# Variants of a minibinder for DegU

The target is transcriptional regulatory protein DegU, from Bacteria.

Target sequence: MNRIRVLIADDHQILAEGVRGLLEAEFEVIGVVADGRELVAAAKRLLPAVIVADVTMPLLNGIEAAVQLRDAGVTAKVVFLTMHRDVAYARRALDAGASGYVLKHSVTSELLTAIREALCGQTYISPIIAGELFQSYRDGDASSSGSPQRLTARQREVSPFL

Starting binder sequence: SSDERLMELIRRIMRAMEEEDREEIMRTIEEFIDELERALDGGEKFGFSRKEFVILLYEIALAIVYLEDEGNRRLYRRLLKAYKELKRRR

Predicted complex (target, then binder):
């Protein structure tokens, strides 16, 4: 069995089924869970290669779940889905070790790419969010010499698929 | 046709979401669900593939969740019922 195994976490059934439908042509969806506690338990038991998770879930949010999994030694790549362009959440997701941060309304155009890049060791961020991260550094950190490389993940995203 | 009408409504929702026009989003969701329910009750066949329909329903469900209004929980339940009926038929 050579298909990449994916676990989905979203508390809205129709959204989770949409993600499953998009992924099933290329990936093996091995489970769908509806909250962060179930996500942690299922990921430990099933050992997926990739987790596609809503950031906001009941009982334990997606970022907290990712931290618990990392601390437990689970090596799954985590790609988050989000309703909003919240740069602070994006930063916290990346700090927790996420390999992707994708807007939910961009799932049909971006999710497969984000998963493939995560599997290649890259980090994918939806362009609108990446742009706002970059603008945040310009406005708030004008004296900073920090690397914009993480803010330009969008540019790197394009090159593997040209 | 119902296919063309549903696609038009999706385009309106996408535009309304970009503009953050919550009233237009709500109105168009109601129109979409009304049209979907009418077509299902009338036994209409849709030209959409199974995958295309799942994606269309995903976009509507996402718009409902975006509104985060308790009244929209009723719209979500209507959409979920229609989804289950479509899944049963295919």
């Amino acid at each position: 069995m050579n298909r990449i195994r994916v676990l989905i976490a979203d508390d809205h059934q129709i959204l989770a089924e949409g993600v499953r439908g998009l992924l099933e042509a290329e990936f093996e969806v091995i489970g769908v869970v509806a909250d962060g506690r179930e996500l942690v338990a299922a990921a430990k038991r099933l050992l997926p290669a990739v987790i596609v998770a809503d950031v906001t879930m009941p009982l334990l949010n997606g970022i907290e779940a990712a931290v618990q999994l990392r601390d437990a030694g689970v090596t799954a790549k985590v790609v988050f889905l989000t309703m909003h362009r919240d740069v602070a959440y994006a930063r916290r997701a990346l700090d927790a070790g996420a390999s992707g941060y994708v807007l939910k309304h961009s799932v049909t155009s971006e999710l497969l790419t984000a998963i493939r890049e995560a599997l290649c060791g890259q980090t994918y961020i939806s362009p609108i969010i990446a742009g706002e991260l970059f603008q945040s550094y310009r406005d708030g950190d004008a004296s900073s010499s920090g690397s914009p490389q993480r803010l330009t993940a969008r540019q790197r995203e394009v090159s593997p698929f040209l | 046709s119902s296919d063309e009408r549903l696609m038009e409504l999706i385009r309106r929702i996408m535009r309304a979401m970009e503009e953050e026009d919550r009233e237009e989003i709500m109105r168009t969701i109601e129109e979409f669900i009304d049209e979907l329910e009418r077509a299902l009750d009338g036994g209409e066949k849709f030209g959409f593939s199974r995958k295309e329909f799942v994606i269309l329903l995903y976009e509507i469900a996402l718009a409902i969740v975006y509104l985060e209004d308790e009244g929209n929980r009723r719209l979500y339940r209507r959409l979920l019922k229609a989804y289950k009926e479509l899944k049963r038929r295919r």

Every structure and every outcome described here is a computer prediction, not a laboratory measurement.

## 1. p.Val65Leu

With p.Val65Leu, the binder likely ranks above the reference, which at this point is the starting design. Residue 65 sits on the binder's third helix, facing the target. The original valine rests against the target's His12 and Met83. Leucine keeps both neighbours and adds the target's Leu15. Two contacts disappear nearby: the binder's Leu62 no longer touches Leu15, and its Tyr66 no longer touches Met83. A plausible reason for the gain is that leucine, one carbon longer than valine, covers more of this greasy patch. The leucine is kept, and this variant becomes the reference.

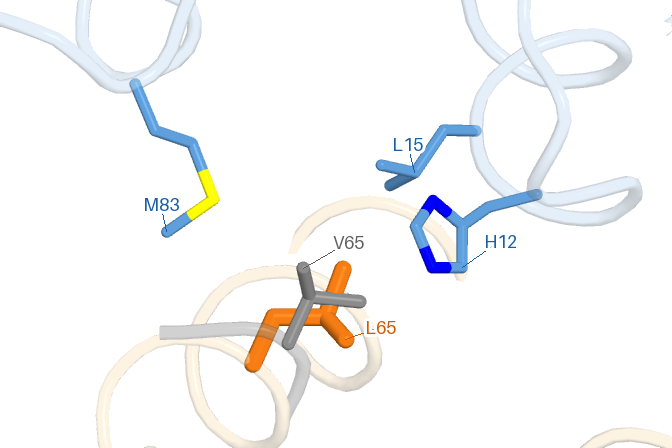
Close-up of p.Val65Leu, with the old side chain in gray, the new one in orange and the target's His12, Leu15 and Met83 in blue. Here and below, any dashes link polar atoms that lie close in one sampled model; the description keeps to bonds found in a majority of the models.

## 2. p.Glu59His

With p.Glu59His in place, binding is predicted to rise. Residue 59 is also on the binder's third helix, where the original glutamate has no steady contact with the target. The histidine does little more, only grazing the target's Thr108. Larger differences appear away from the swap: the binder's Glu20 now forms a salt bridge with the target's Arg85, and its Lys51 forms another with the target's Glu24. On the other side of the ledger, the binder's Tyr83 loses its contact with Ile14. Such a light touch on Thr108 hardly accounts for the gain, and the contacts don't show whether the distant charge pairs do. The histidine is carried forward in the new reference.

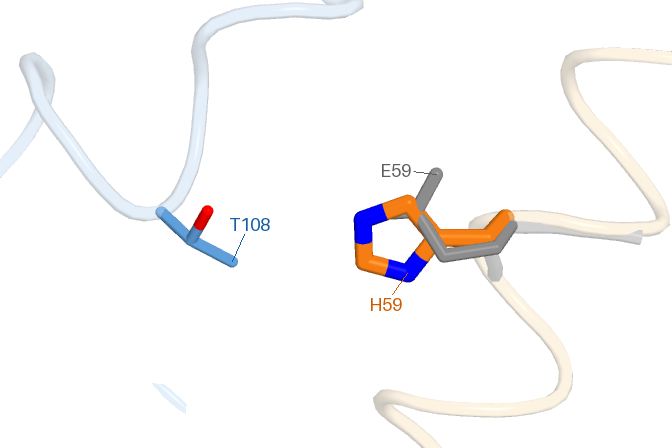
Close-up of p.Glu59His, with the target's Thr108.

## 3. p.Leu65Tyr

Following p.Leu65Tyr, binding to the target is predicted to be reduced. This variant returns to position 65, where the reference leucine touches the target's His12, Leu15 and Met83. Tyrosine holds on to His12 and Met83 but gives up Leu15. The binder's Leu62 picks up Leu15 instead, and Tyr66 regains Met83, while Lys51 loses its packing against Glu24 and Tyr76 its contact with His12. The likely problem is size and polarity: a bulky ring carrying a hydroxyl seems to suit this spot less well than a compact, purely greasy side chain. The reference keeps its leucine.

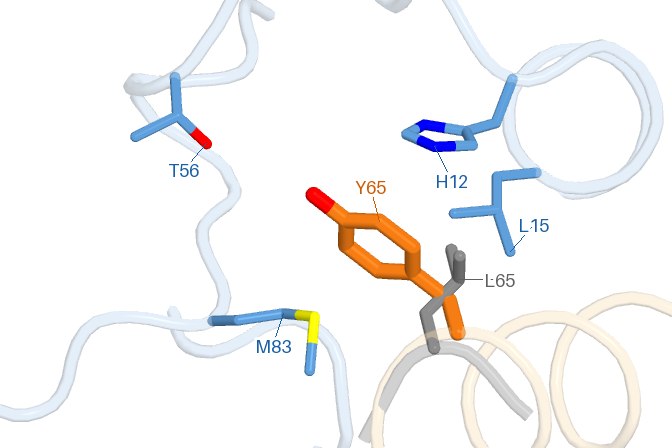
Close-up of p.Leu65Tyr, with the target's His12, Leu15, Thr56 and Met83.

## 4. p.Glu20Asp

With p.Glu20Asp, the binder likely ranks alongside the reference. Residue 20 lies in a loop of the binder, and its glutamate forms a salt bridge with the target's Arg85. Aspartate has the same negative charge on a shorter side chain, and it makes no steady contact with the target, probably because it falls short of the arginine. The salt bridge between the binder's Lys51 and the target's Glu24 goes as well, while Tyr66 gains Met83. That two charge pairs can vanish with no predicted penalty suggests that neither contributes much here. The reference stays as it was, with glutamate at 20.

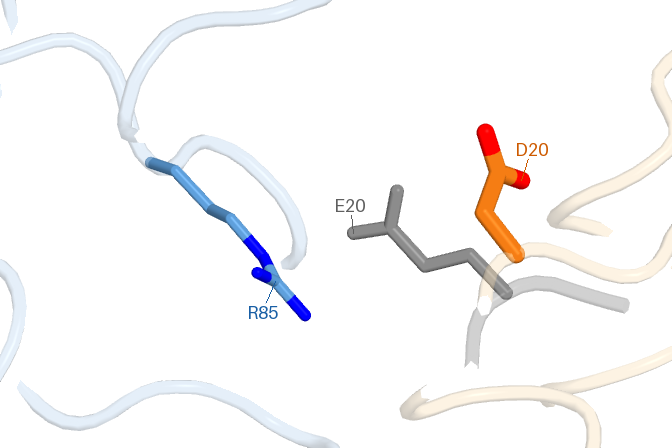
Close-up of p.Glu20Asp, with the target's Arg85.

## 5. p.Tyr58Asn

With p.Tyr58Asn in place, binding is predicted to fall steeply. Tyr58 sits on the binder's third helix and is busy in the reference: it packs against the target's Leu15, Gly18, Lys104 and Val107, and its side chain hydrogen-bonds to the backbone of Lys104. Asparagine keeps only Leu15 from that set and hydrogen-bonds to the backbone of Ile14 instead. Contacts gained by the binder's Leu62 and Tyr83 don't make up for it, and both Lys51 and Val54 lose contacts too. The most likely reason is the loss of a large aromatic surface, which a small polar side chain cannot replace. The tyrosine remains in the reference.

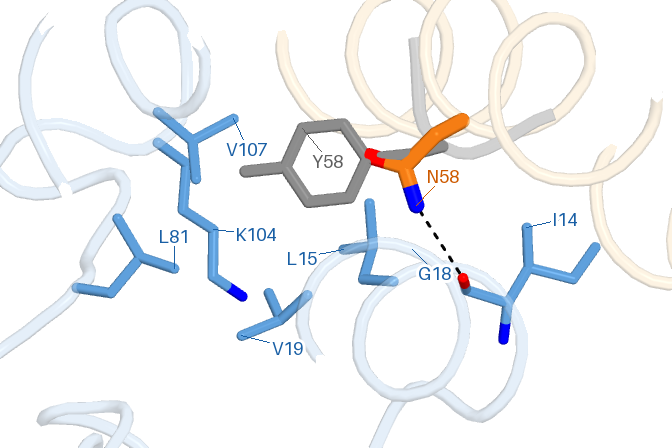
Close-up of p.Tyr58Asn, with the target's Ile14, Leu15, Gly18, Val19, Leu81, Lys104 and Val107.

## 6. p.Tyr76Trp

Following p.Tyr76Trp, binding to the target is predicted to be essentially unaltered. Residue 76 is on the binder's fourth helix. The reference tyrosine packs against the target's His12 and Ile14, and its side chain hydrogen-bonds to the backbone of Gln13 and Ile14. Tryptophan keeps only the packing on His12. The binder's Ala61 also lets go of Leu15, and Tyr83 of Glu17. With so many contacts gone, a level result is surprising; perhaps the broad aromatic surface of tryptophan offsets the missing hydrogen bonds. The reference retains tyrosine at 76.

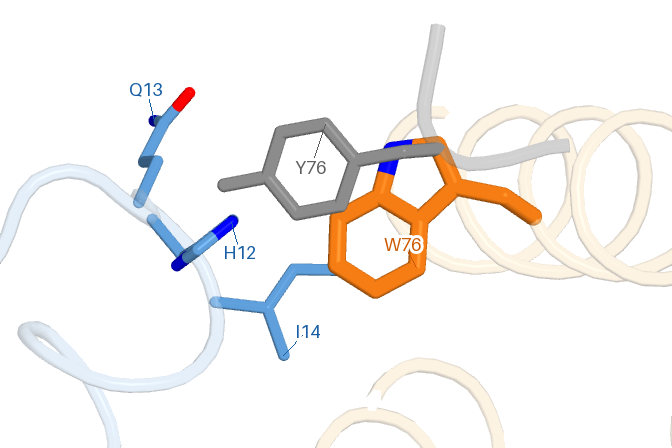
Close-up of p.Tyr76Trp, with the target's His12, Gln13 and Ile14.

## 7. p.Ala63Gly

With p.Ala63Gly, the binder likely ranks level with the reference. Residue 63 is on the third helix but has no steady contact with the target, either as alanine or as glycine. The changes around it are small: the binder's Leu62 gains Leu15 and Tyr66 gains Met83, while Ala61 loses Leu15. Removing a single methyl group from a position that doesn't touch the target would be expected to matter little to the interface. Glycine does tend to loosen helices, but no cost of that kind shows up in this prediction. The alanine stays.

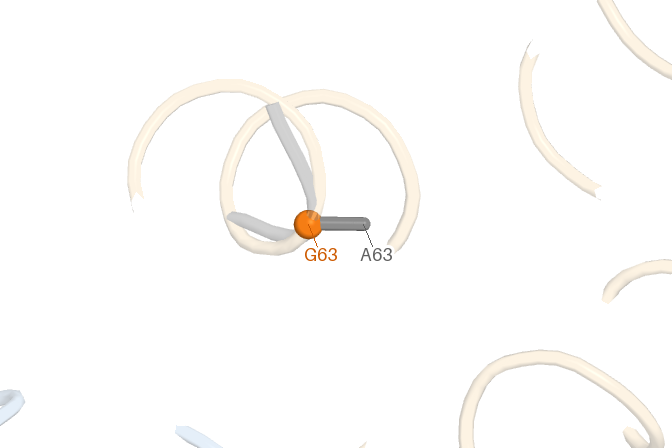
Close-up of p.Ala63Gly, with no target residue close enough to be drawn.

## 8. p.Leu65Asn

With p.Leu65Asn in place, binding is predicted to fall. Here the leucine that touches the target's His12, Leu15 and Met83 gives way to a polar side chain of similar size. Asparagine gains a hydrogen bond to His12 and still packs on it, but Leu15 and Met83 are lost at this position. The binder's Leu62 and Tyr66 pick up those two residues, while Lys51 loses its contacts with Glu24 and Tyr76 loses His12. One new hydrogen bond apparently doesn't repay the cost of placing a polar group against greasy neighbours. The reference is unchanged.

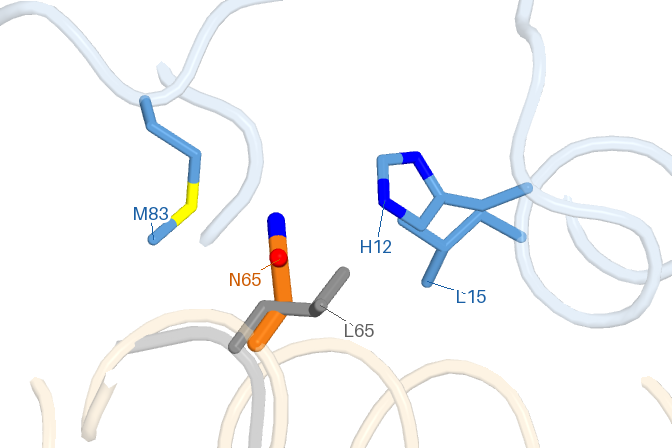
Close-up of p.Leu65Asn, with the target's His12, Leu15 and Met83.

## 9. p.Tyr66Trp

Following p.Tyr66Trp, binding to the target is predicted to stay about where it was. Residue 66 is on the third helix, at the margin of the interface, where the reference tyrosine only brushes the target's Met83. Tryptophan does the same, its larger ring finding no firmer hold. Elsewhere, the binder's Ala61 loses Leu15 and its Tyr76 loses His12. A side chain with so little contact before and after the swap probably has little influence on binding. The reference keeps its tyrosine.

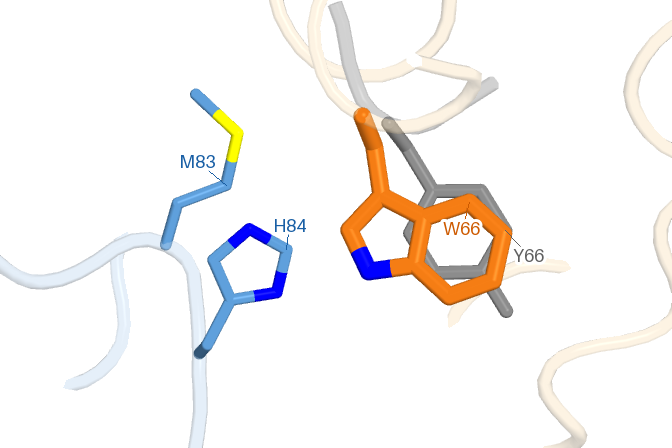
Close-up of p.Tyr66Trp, with the target's Met83 and His84.

## 10. p.Lys51Val/p.Tyr58Ile

With p.Lys51Val/p.Tyr58Ile, the binder likely ranks far below the reference. Both residues are on the third helix. Lys51 packs against the target's Glu24 and pairs with its charge; valine there has no steady contact. Tyr58 gives up Leu15, Lys104, Val107 and its hydrogen bond to the Lys104 backbone, while isoleucine packs on Gly18, Leu22 and Thr108. The binder also shifts on the target, and its Glu18 acquires new contacts, including a backbone hydrogen bond to Arg85. The two swaps can't be separated here, but the loss of Tyr58 is the likelier culprit, since asparagine at that position was also predicted to be very costly. Neither swap is carried forward.

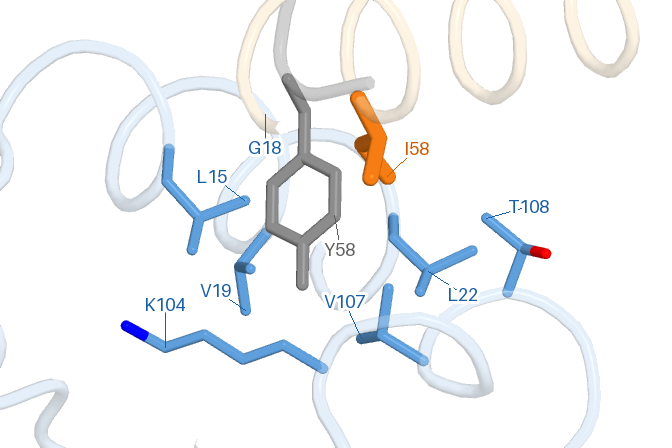
Close-up of p.Tyr58Ile, with the target's Leu15, Gly18, Val19, Leu22, Lys104, Val107 and Thr108.

## 11. p.Leu65Val

With p.Leu65Val in place, binding is predicted to stay level. This restores the starting residue at 65, now alongside His59. Valine keeps the target's His12 and Met83 and drops Leu15, which the binder's Leu62 takes up. Lys51 loses its packing on Glu24. The result tempers the first variant: leucine looked better than valine in the original background, yet the difference is not seen here. Perhaps both are simply greasy and compact enough for the site. Leucine remains in the reference.

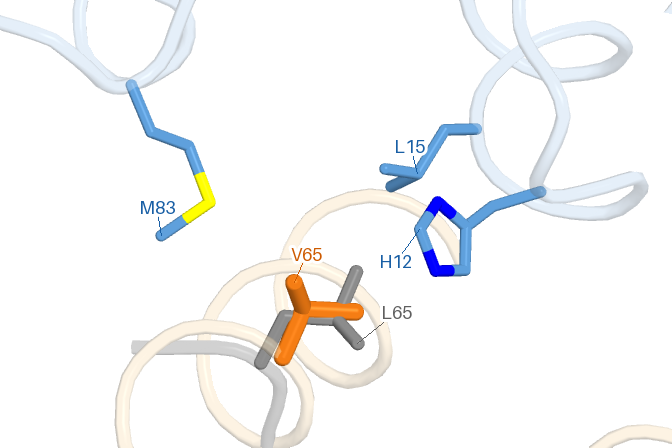
Close-up of p.Leu65Val, with the target's His12, Leu15 and Met83.

## 12. p.Val54Ile

Following p.Val54Ile, binding to the target is predicted to be much the same. Residue 54 is on the third helix, where valine packs against the target's Glu17 and Gly18. Isoleucine, one carbon larger, touches the same two residues. Further away, the binder's Tyr83 gains Ile14, while the salt bridges from Glu20 to Arg85 and from Lys51 to Glu24 both vanish. The extra carbon finds no new partner, which may be why it brings no benefit. Valine stays at 54 in the reference.

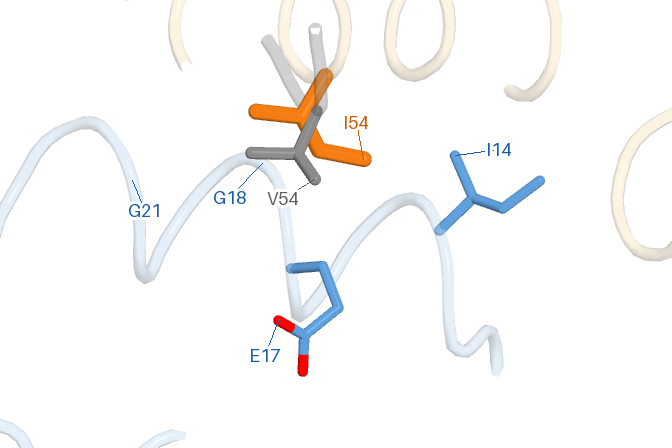
Close-up of p.Val54Ile, with the target's Ile14, Glu17, Gly18 and Gly21.

## 13. p.Ala61Trp

With p.Ala61Trp, the binder likely ranks below the reference. Residue 61 is on the third helix, and its small alanine packs against the target's Ile14 and Leu15. Tryptophan touches the same pair, so its far greater bulk adds no new partner. Around it, the binder's Lys51 loses Glu24, Val54 loses Gly18 and Tyr76 loses His12, while Met17 and Glu18 gain hydrogen bonds to the target's Arg85 and His105. The likely reason is crowding: a large ring where a small side chain fits may disturb its neighbours. The alanine is retained.

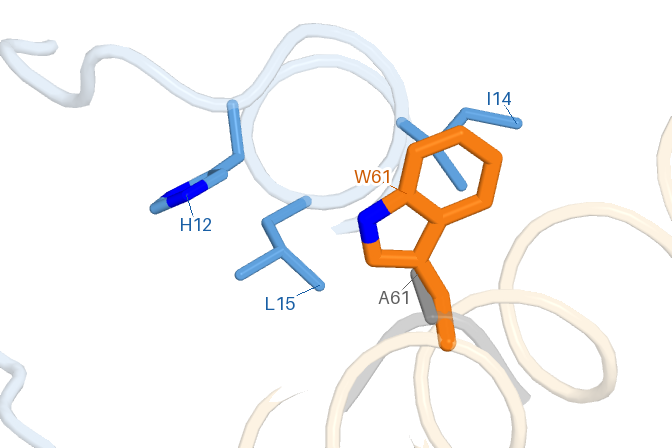
Close-up of p.Ala61Trp, with the target's His12, Ile14 and Leu15.

## 14. p.Glu35Phe/p.Val54Gly

With p.Glu35Phe/p.Val54Gly in place, binding is predicted to rise. Residue 35 is on the binder's second helix and has no steady contact with the target as glutamate or as phenylalanine. At 54, valine's packing on the target's Glu17 and Gly18 shrinks to a faint touch on Gly18. Nearby, the binder's Lys51 leaves Glu24 and settles on Gly21, and Ile55 gains Gly18 and Thr108. Glycine's lack of a side chain may let the helix's neighbours sit closer, but the contacts can't say how much either swap contributes. Both are kept, and this variant is the new reference.

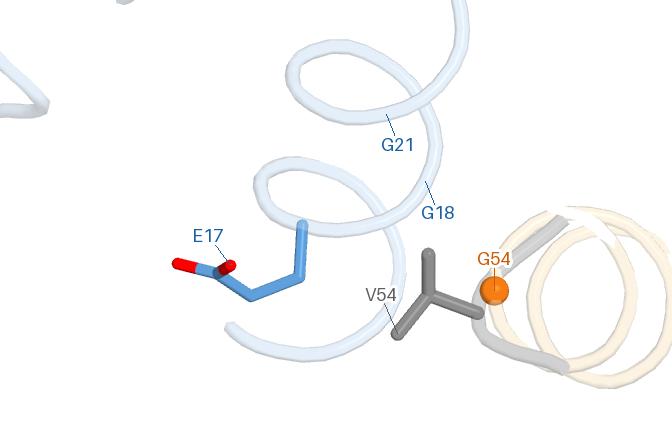
Close-up of p.Val54Gly, with the target's Glu17, Gly18 and Gly21.

## 15. p.Lys51Leu/p.Ala61Phe

Following p.Lys51Leu/p.Ala61Phe, binding to the target is predicted to be greatly reduced. Both positions are on the third helix. Leucine at 51 packs on the target's Gly21, just as lysine does in the reference. Phenylalanine at 61 keeps alanine's contact with Ile14 and adds His12 and Leu15. Against that, the binder's Ile55 loses Gly18, Leu65 loses Leu15 and Tyr76 loses His12. The phenylalanine may be crowding its neighbours, as tryptophan seemed to, though the pair doesn't show which swap does the damage. The reference is unchanged.

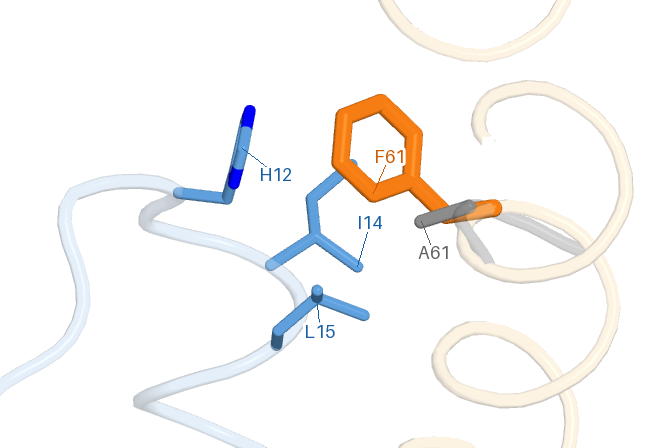
Close-up of p.Ala61Phe, with the target's His12, Ile14 and Leu15.

## 16. p.Tyr66Glu

With p.Tyr66Glu, the binder likely ranks on a par with the reference. The tyrosine only skims the target's Met83. Glutamate packs on Met83 and His105 and adds a hydrogen bond to His105. Meanwhile, the binder's Lys51 loses Gly21 and Ile55 loses Gly18. The new polar contact is perhaps balanced by those losses, or by the cost of setting a charged group beside Met83. Tyrosine stays at 66.

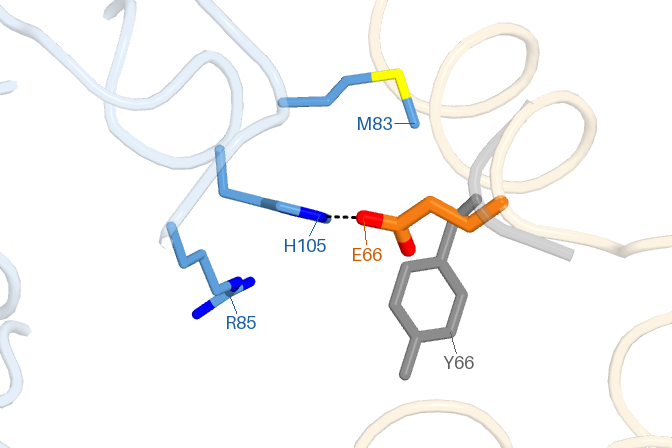
Close-up of p.Tyr66Glu, with the target's Met83, Arg85 and His105.

## 17. p.Glu20Gly/p.Gly54Asp

With p.Glu20Gly/p.Gly54Asp in place, binding is predicted to fall. In the loop, glycine at 20 removes the salt bridge with the target's Arg85 and leaves only a glancing touch. On the third helix, aspartate at 54 packs on Gly21, where glycine had merely grazed Gly18. The binder shifts on the target: Tyr58 gains Leu22 and Thr108 but loses Lys104, and both Lys51 and Ile55 lose contacts. Adding a charged side chain to a tightly packed stretch may be what moves the binder, but the two swaps aren't separated. Neither is adopted.

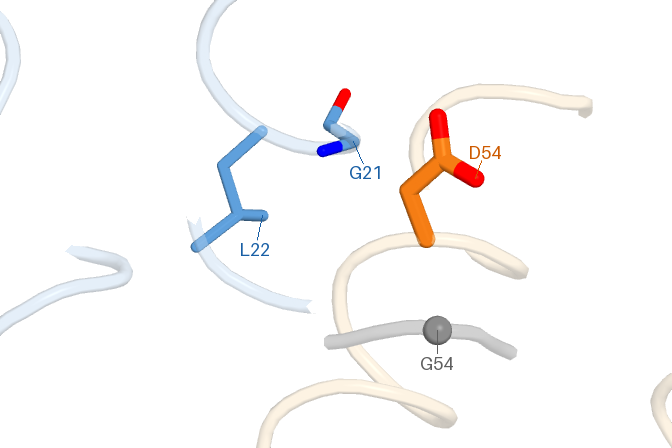
Close-up of p.Gly54Asp, with the old binder laid onto the new pose and the target's Gly21 and Leu22.

## The best design

The best design overall is the p.Glu35Phe/p.Val54Gly variant, which also carries p.Val65Leu and p.Glu59His. It is predicted to bind far better than the starting design.

Final binder sequence: SSDERLMELIRRIMRAMEEEDREEIMRTIEEFIDFLERALDGGEKFGFSRKEFGILLYHIALAILYLEDEGNRRLYRRLLKAYKELKRRR

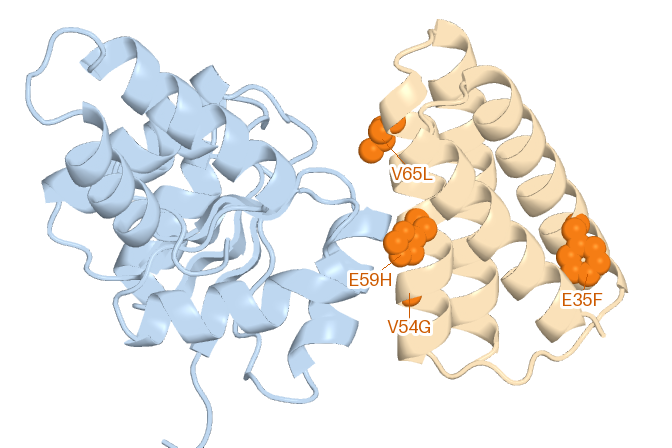
The whole final complex, with the target in pale blue, the binder in pale orange and the side chains that differ from the start as orange spheres.

## What this target wants from a binder

The predictions favor a binder that lays its third helix along the target's greasy groove around Leu15, Gly18 and Val107, with the fourth helix supporting it at Ile14. Tyr58 is the residue to protect: it combines aromatic packing with a hydrogen bond to the Lys104 backbone, and both variants that lack it are predicted to be far weaker, though one also changes Lys51.

Position 65 needs a compact, greasy side chain against His12 and Met83. Leucine and valine both serve, with leucine ahead in only one of two comparisons; tyrosine and asparagine are disfavored. Position 61 appears to want something small, since tryptophan is predicted to hurt and phenylalanine fares badly alongside a swap at 51. At 54, valine and isoleucine look equivalent, glycine belongs to a favorable pair and aspartate to an unfavorable one.

Some positions are forgiving. Tryptophan is tolerated at 76, and both tryptophan and glutamate at 66. The salt bridge from Glu20 to Arg85 seems dispensable on its own. Histidine at 59 is favored, for reasons the contacts leave open.

The predictions therefore advise against trading Tyr58 for a smaller side chain, putting polar groups at 65 or forcing bulk in at 61. They also caution against judging a swap by its number of contacts, since several variants gain contacts and still fare worse.